Antibody Fv substitutions against an Acidithiobacillus DUF4258 protein

A proline in a loop of the target, a DUF4258 domain-containing protein from Acidithiobacillus, lay against two aromatic side chains of the starting antibody Fv. All structures here were modeled, and every effect on binding is a prediction rather than a measurement.

Target sequence: MTIRGIAESTLDAVLRNPGQIVTVKNGLVAYQSVVFSDTGPNMLIRVIVTHGELPLRVVTVYQTSKITKYWRAS

Starting Fv: VH: EVQLQQSGAELVRPGASVKLSCTASGFTFTKSFMHWVKQRPEQGLEWIGRINLEKGITRYAPKFQDKATITADTSSNTAYLQLSSLTSEDTAVYYCTRTPIYRDSGMDYWGQGTTLTVSS VL: DIQMTQTTSSLSASLGDRVTISCRASQDIDDHLNWYQQKPDGTVKLLIYYADSLESGVPSRFSGSGSGTDYSLTISNLEQEDIATYFCQQYKSLPLTFGGGTKVEIK

Structure prediction before any mutation:
Amino acid sequence: MTIRGIAESTLDAVLRNPGQIVTVKNGLVAYQSVVFSDTGPNMLIRVIVTHGELPLRVVTVYQTSKITKYWRAS
Amino acid sequence: EVQLQQSGAELVRPGASVKLSCTASGFTFTKSFMHWVKQRPEQGLEWIGRINLEKGITRYAPKFQDKATITADTSSNTAYLQLSSLTSEDTAVYYCTRTPIYRDSGMDYWGQGTTLTVSS
Amino acid sequence: DIQMTQTTSSLSASLGDRVTISCRASQDIDDHLNWYQQKPDGTVKLLIYYADSLESGVPSRFSGSGSGTDYSLTISNLEQEDIATYFCQQYKSLPLTFGGGTKVEIK
Repeated sequence: MTIRGIAESTLDAVLRNPGQIVTVKNGLVAYQSVVFSDTGPNMLIRVIVTHGELPLRVVTVYQTSKITKYWRAS
Repeated sequence: EVQLQQSGAELVRPGASVKLSCTASGFTFTKSFMHWVKQRPEQGLEWIGRINLEKGITRYAPKFQDKATITADTSSNTAYLQLSSLTSEDTAVYYCTRTPIYRDSGMDYWGQGTTLTVSS
Repeated sequence: DIQMTQTTSSLSASLGDRVTISCRASQDIDDHLNWYQQKPDGTVKLLIYYADSLESGVPSRFSGSGSGTDYSLTISNLEQEDIATYFCQQYKSLPLTFGGGTKVEIK
């Protein structure tokens, strides 16, 4: 099963063990990880969730090859 | 500063094998892909393949899949290119070059190149 | 495999000229394109990544443009140090492939 072209198992892995958690805006954070590609560019998977709630409520999921735009270097 | 230091020029006979090296400094070795690129006069640049230095996974261009073997030794920060069954078509300059894993793709640092001459 | 074509193999221009180098992909690469400069001594340097993003330390007279299958590198004010061969390279899919190069000379 996929969500917006992203396998549900990939979504679960990012939520369980994110590479980074970064603030998007008030009430929302991104759980994000770089996923290595065997056939194309590496992709950043971003899972946008509600801040401060459990269980985490997924607002949206997407992937992008523009890793530097979203990845915190420090 | 980031540096990729390649081994010296090689003169070898047809049918032999050669192993070229590329030693890295100034960056976290395992957070990169290391690529090898072949350059012949009038043929331009050809991507041979890469190794994911974090995972150890290699990928090759189809034309090099039976010619080249890419390996790395993380304890010495060194990547290797082995070329087998050498012919005159393998005479070229070979570059190592890296892309950082956590940036958009671009080969941002290149070695100085190693000249390989295959001659009887 | 995605083929990258630079139809102009060499060009001559005067100091101060605006120089545009073209690159065409055999299929849509969605801006997954880099530009490299190779000096006569063999030194290779990344200029532009992701079609139009300037690499740190590269002079602002270099710029990238284009989309889909058609891309360009522009040098707005040619300087002596810009004598080099320029290569485009796609990273949309493996194998990674380069254009044939465009050599820029001062006439």

H: and L: mark the binder's heavy and light chains, and residues without a prefix belong to the target. Numbering runs sequentially along each chain and follows no antibody scheme. Each candidate was made from, and compared with, the working design, meaning the best one up to that point.

The first candidate was H:F33Y, in CDR-H1, where the phenylalanine packed against Asn42. With this substitution, the binder's predicted hold on the target tightened. Tyrosine kept the packing and added a hydrogen bond to Asn42, so its hydroxyl probably suited that polar amide. It entered the working design.

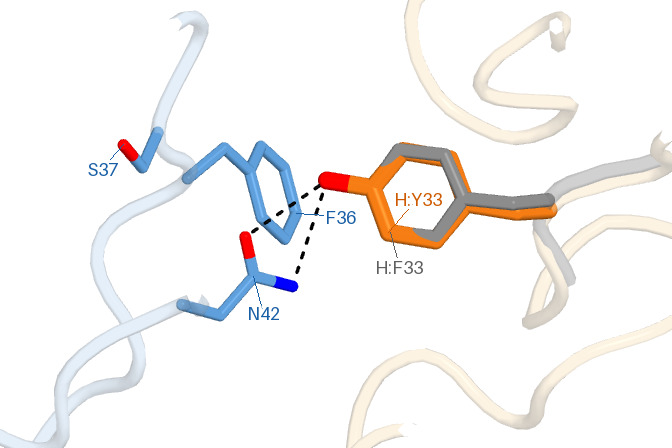
H:F33Y near Phe36, Ser37 and Asn42, with the old side chain gray, the new one orange and target residues blue. The close-ups each come from a single predicted structure, whose polar contacts are dashed; a bond that most other predictions lack is treated as absent in the text.

L:K92N replaced a CDR-L3 lysine that only grazed Thr39, Gly40 and Pro41. The predicted call was enhanced binding, and the substitution was kept. Asparagine was just as peripheral, but L:Tyr50 gained packing and a hydrogen bond with Ser65. The benefit may have been indirect, since the contacts at position 92 did not explain it.

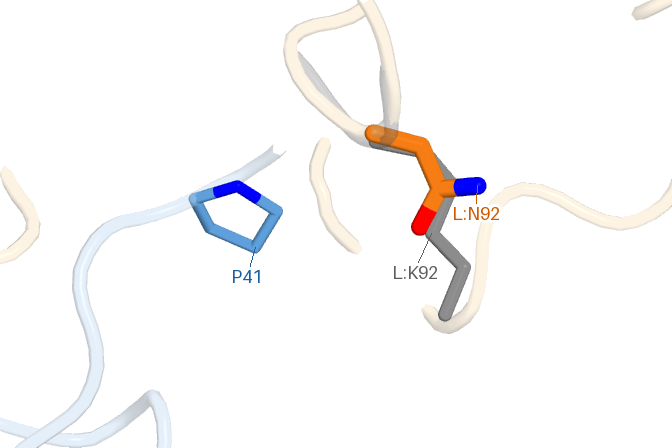
L:K92N beside Pro41.

L:H32Y changed a CDR-L1 histidine that packed against Pro41 and Ser65 and hydrogen-bonded to the serine. The modeled effect on binding was strongly detrimental. Tyrosine kept the packing without the hydrogen bond, and although H:Arg103 reached Thr68, L:Tyr50 lost hold of Ser65. The longer side chain probably disturbed the polar arrangement around that serine.

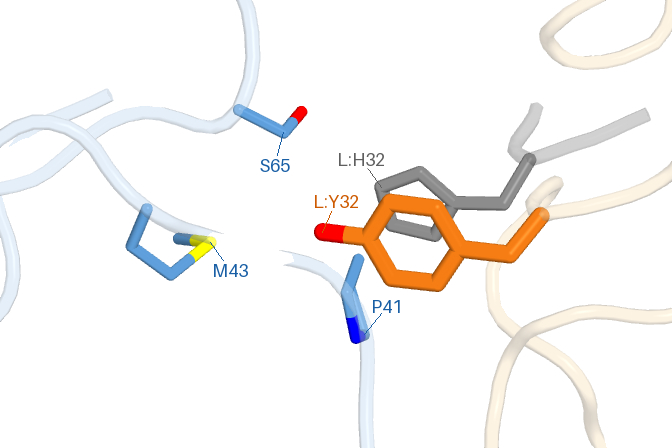
L:H32Y with Pro41, Met43 and Ser65.

L:Y50E altered the CDR-L2 tyrosine that hydrogen-bonded to Ser65 and lay across Ser65 and Lys66. The change was predicted to hurt binding badly. Glutamate retained the hydrogen bond and the Lys66 contact, but neither it nor L:His32 packed against Ser65. The ring's broad surface apparently mattered, and placing an acid near the lysine was no replacement.

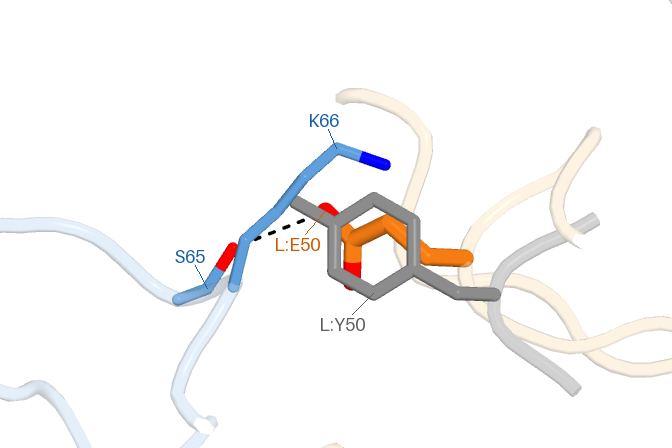
L:Y50E with Ser65 and Lys66.

H:D104R reversed the charge of a CDR-H3 aspartate that packed against Lys66 and made several hydrogen bonds with Thr68, including one to its backbone. This sequence was expected to bind much more loosely. The modeled complex had no reliable pose, so no new contacts could be assigned. A long cation probably fitted poorly where a short acid had accepted hydrogen bonds beside a lysine.

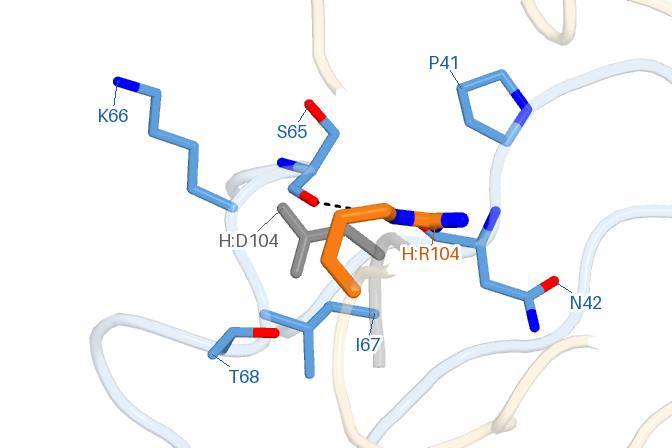
H:D104R among Pro41, Asn42, Ser65, Lys66, Ile67 and Thr68.

L:Y50I put a branched hydrocarbon in place of the tyrosine spanning Ser65 and Lys66. It was a predicted loss for binding, though smaller than with glutamate. Isoleucine touched only Lys66, while H:Tyr102 picked up Phe36. Together, the two variants suggested that this position needed both a flat ring and a polar tip, and tolerated a neutral replacement better than an acidic one.

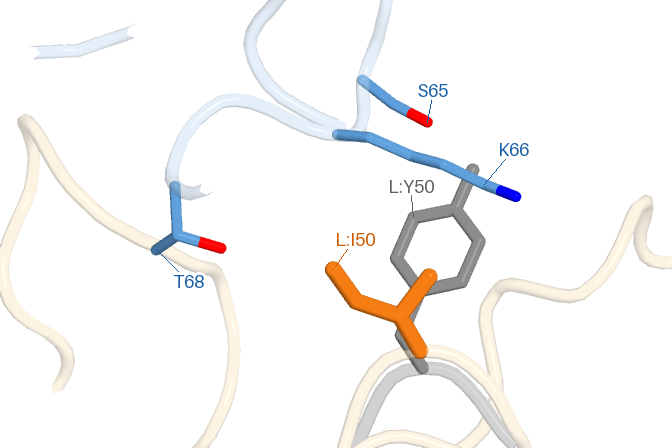
L:Y50I with Ser65, Lys66 and Thr68.

H:R59Y+H:Y102L changed the CDR-H2 arginine that formed a salt bridge with Asp38 and the CDR-H3 tyrosine that rested on Val34 and Trp71. With this pair, the computed hold loosened. Leucine still reached both hydrophobic partners, whereas the new tyrosine scarcely met Asp38. The missing salt bridge was a plausible cause, but neither substitution was tried alone.

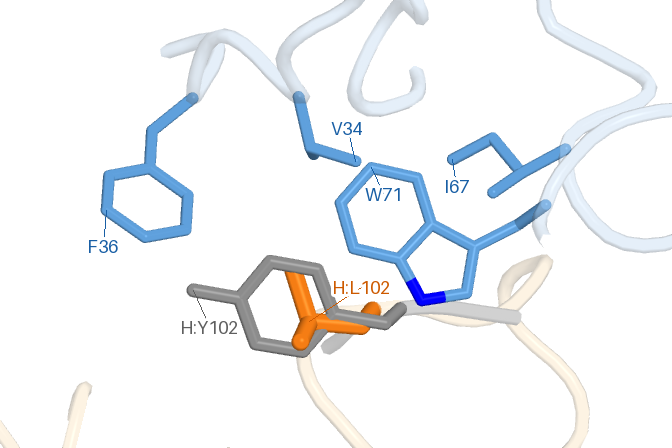
H:Y102L with Val34, Phe36, Ile67 and Trp71.

H:D104I+L:Y50D replaced the aspartate bonded to Thr68 and the tyrosine bonded to Ser65, both of which also touched Lys66. The prediction was sharply reduced binding. Isoleucine only brushed Thr68, and the new aspartate made no lasting target contact. Losing two neighboring sets of hydrogen bonds probably undid this side of the interface, though the blame could not be divided.

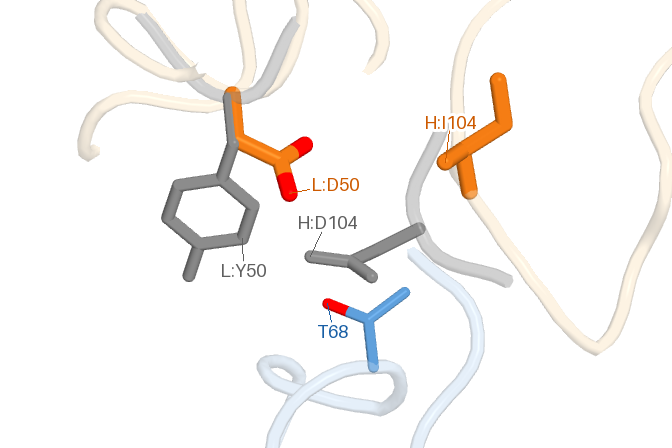
H:D104I+L:Y50D near Thr68, with the old binder laid onto the new pose.

H:D104T+L:Y91H exchanged the same aspartate at Lys66 and Thr68, along with a CDR-L3 tyrosine that packed against Pro41. The computed effect was strongly detrimental, and the model settled on no trustworthy pose. Threonine lacks the carboxylate and histidine offers proline a smaller ring, so either could have contributed.

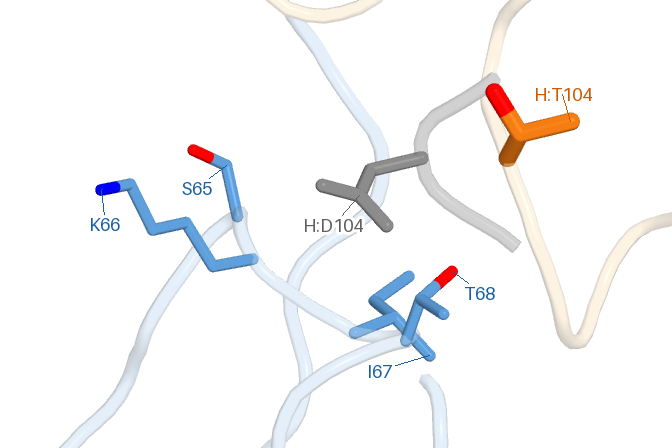
H:D104T with Ser65, Lys66, Ile67 and Thr68.

H:Y102E substituted an acid for the tyrosine on Val34 and Trp71. The change was predicted to hurt binding. Glutamate kept only Trp71, and the loop's contacts shifted: H:Ile101 and H:Asp104 formed hydrogen bonds with Asn42, while H:Asp104 lost Lys66 and its bond to the Thr68 backbone. L:Leu94 also left Asp38. A charge was probably ill suited to this hydrophobic patch.

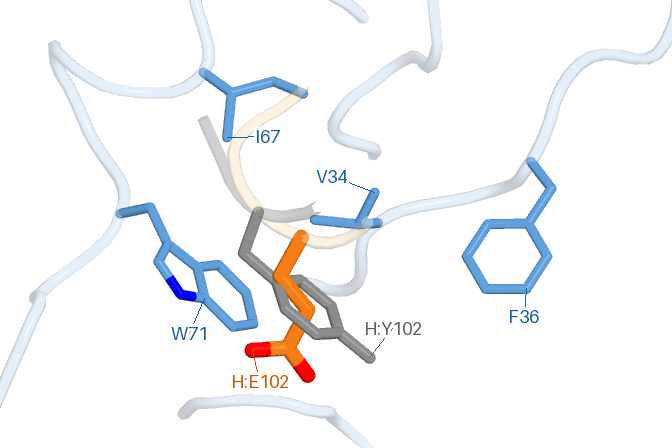
H:Y102E with Val34, Phe36, Ile67 and Trp71.

H:Y33T+L:N92R replaced the tyrosine bonded to Asn42 and the asparagine at the edge of Thr39, Gly40 and Pro41. This sequence was expected to bind more loosely. Threonine, probably too short, made no steady contact, and arginine stayed peripheral. L:Tyr50 lost its Ser65 contacts and L:His32 its packing there. Both substitutions ran against earlier gains, but their effects were not separated.

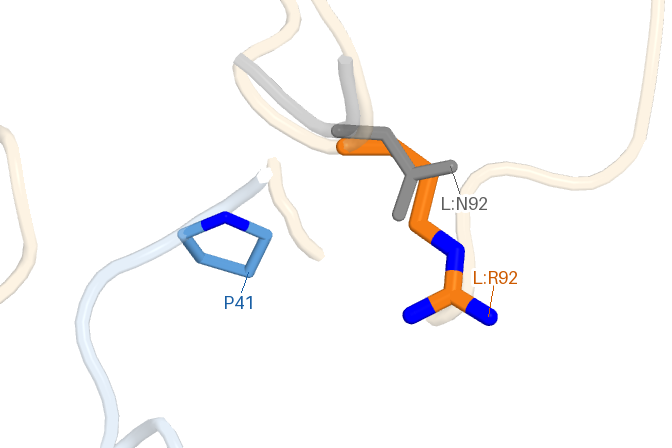
L:N92R beside Pro41.

H:I101L+L:Y91W changed the CDR-H3 isoleucine on Phe36 and the tyrosine on Pro41. The pair was a predicted gain for binding and joined the working design. Both new residues kept those partners, and H:Tyr102 added Phe36, although H:Tyr33 lost its packing on Asn42 and H:Asp104 its bond to the Thr68 backbone. Leucine may have fitted Phe36 better, or the larger indole may have covered more of the proline. Neither could be credited alone.

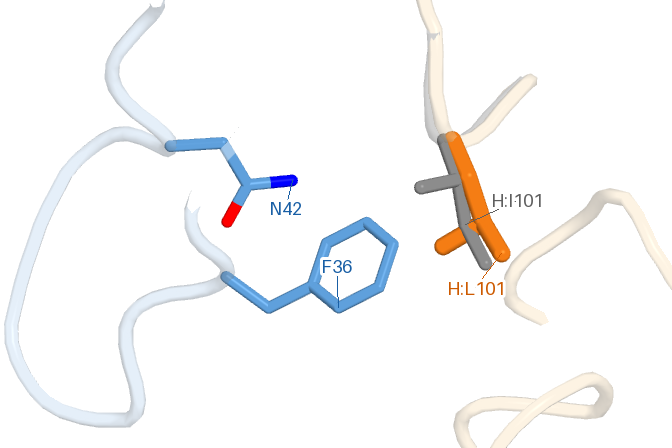
H:I101L with Phe36 and Asn42.

L:W91V+L:N92R altered the tryptophan now on Pro41 and the asparagine skimming the same loop. With these substitutions, the modeled hold loosened. Valine hardly reached Pro41, and arginine remained at the margin. The heavy chain gained contacts with Phe36, Asn42 and Thr68, but H:Asp104 lost a bond to the Ile67 backbone and L:Tyr50 its packing on Ser65. Uncovering the proline was one likely cost.

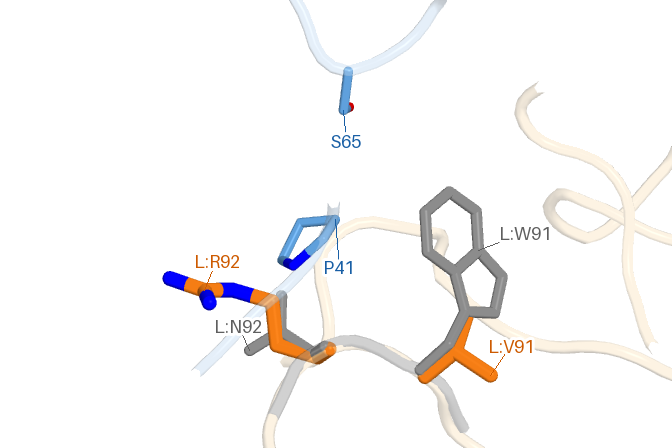
L:W91V+L:N92R with Pro41 and Ser65.

H:L101F+L:N92Y placed aromatic rings at the leucine on Phe36 and the asparagine bordering Thr39, Gly40 and Pro41. The predicted call was reduced binding. Phenylalanine still met Phe36, while tyrosine barely engaged the loop. H:Tyr33 regained packing on Asn42, but H:Tyr102 lost Phe36 and L:Leu94 lost Asp38. The ring at 101 may have crowded its neighbor, though the pairing left that uncertain.

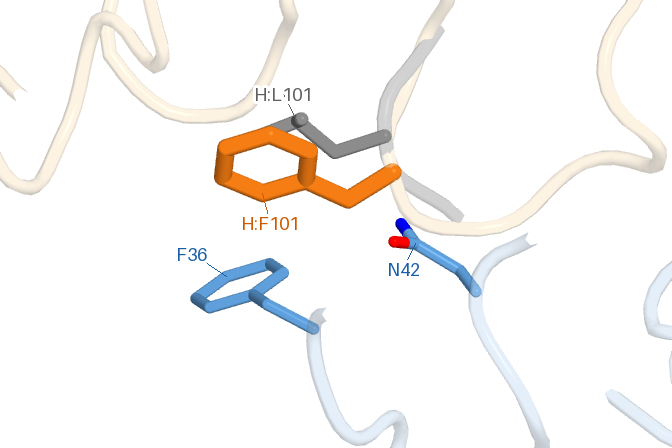
H:L101F with Phe36 and Asn42.

L:W91V by itself removed the indole lying against Pro41. Its computed effect on binding was detrimental. Valine again made only glancing contact, and heavy-chain gains at Phe36, Asn42 and Thr68 did not compensate. This substitution was therefore sufficient for a loss without L:N92R, probably because proline packs well against a broad aromatic face.

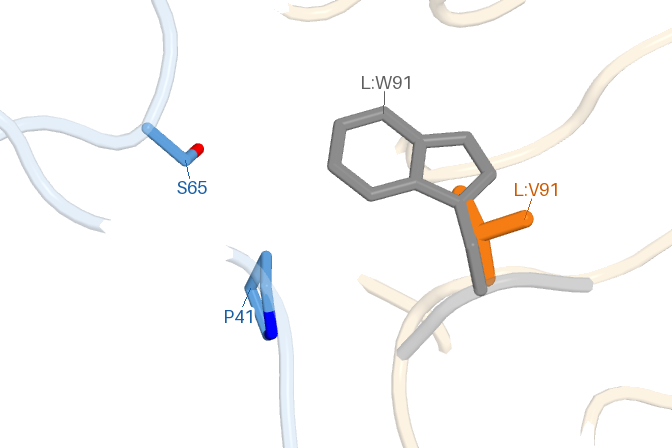
L:W91V with Pro41 and Ser65.

The best design overall carried H:F33Y+H:I101L+L:Y91W+L:K92N. It was predicted to bind far better than the starting Fv, and its interface was modeled with confidence.

Final Fv: VH: EVQLQQSGAELVRPGASVKLSCTASGFTFTKSYMHWVKQRPEQGLEWIGRINLEKGITRYAPKFQDKATITADTSSNTAYLQLSSLTSEDTAVYYCTRTPLYRDSGMDYWGQGTTLTVSS VL: DIQMTQTTSSLSASLGDRVTISCRASQDIDDHLNWYQQKPDGTVKLLIYYADSLESGVPSRFSGSGSGTDYSLTISNLEQEDIATYFCQQWNSLPLTFGGGTKVEIK

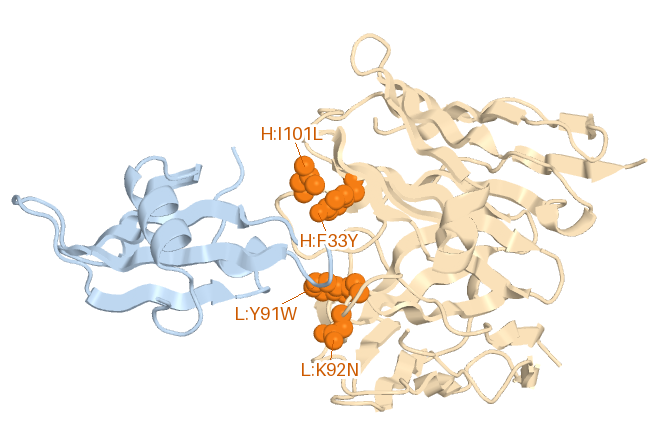
The whole final complex, with the target pale blue, the binder pale orange and side chains that differ from the start as orange spheres.

The predictions favored a binder that covered the target's nonpolar residues and met its polar ones with well-placed hydrogen bonds. Pro41 called for a large aromatic at L:91, and Asn42 for tyrosine at H:33. The patch of Val34, Phe36 and Trp71 suited leucine at H:101 and tyrosine at H:102. The stretch from Ser65 to Thr68 appeared most demanding, favoring histidine at L:32, tyrosine at L:50 and aspartate at H:104, for which no tested replacement held up. H:Arg59 supplied the salt bridge to Asp38, and asparagine was preferred at the peripheral L:92. H:Arg50, H:Lys55 and L:Leu94 also contacted the loop from Phe36 to Thr39 but were never varied.

The predictions argued against acids at L:50 or H:102, isoleucine at L:50, arginine at H:104, tyrosine at L:32 and a small side chain at L:91. More tentatively, since these came only in pairs, they disfavored shortening H:33, removing the charge at H:59, and adding bulk at H:101 or L:92.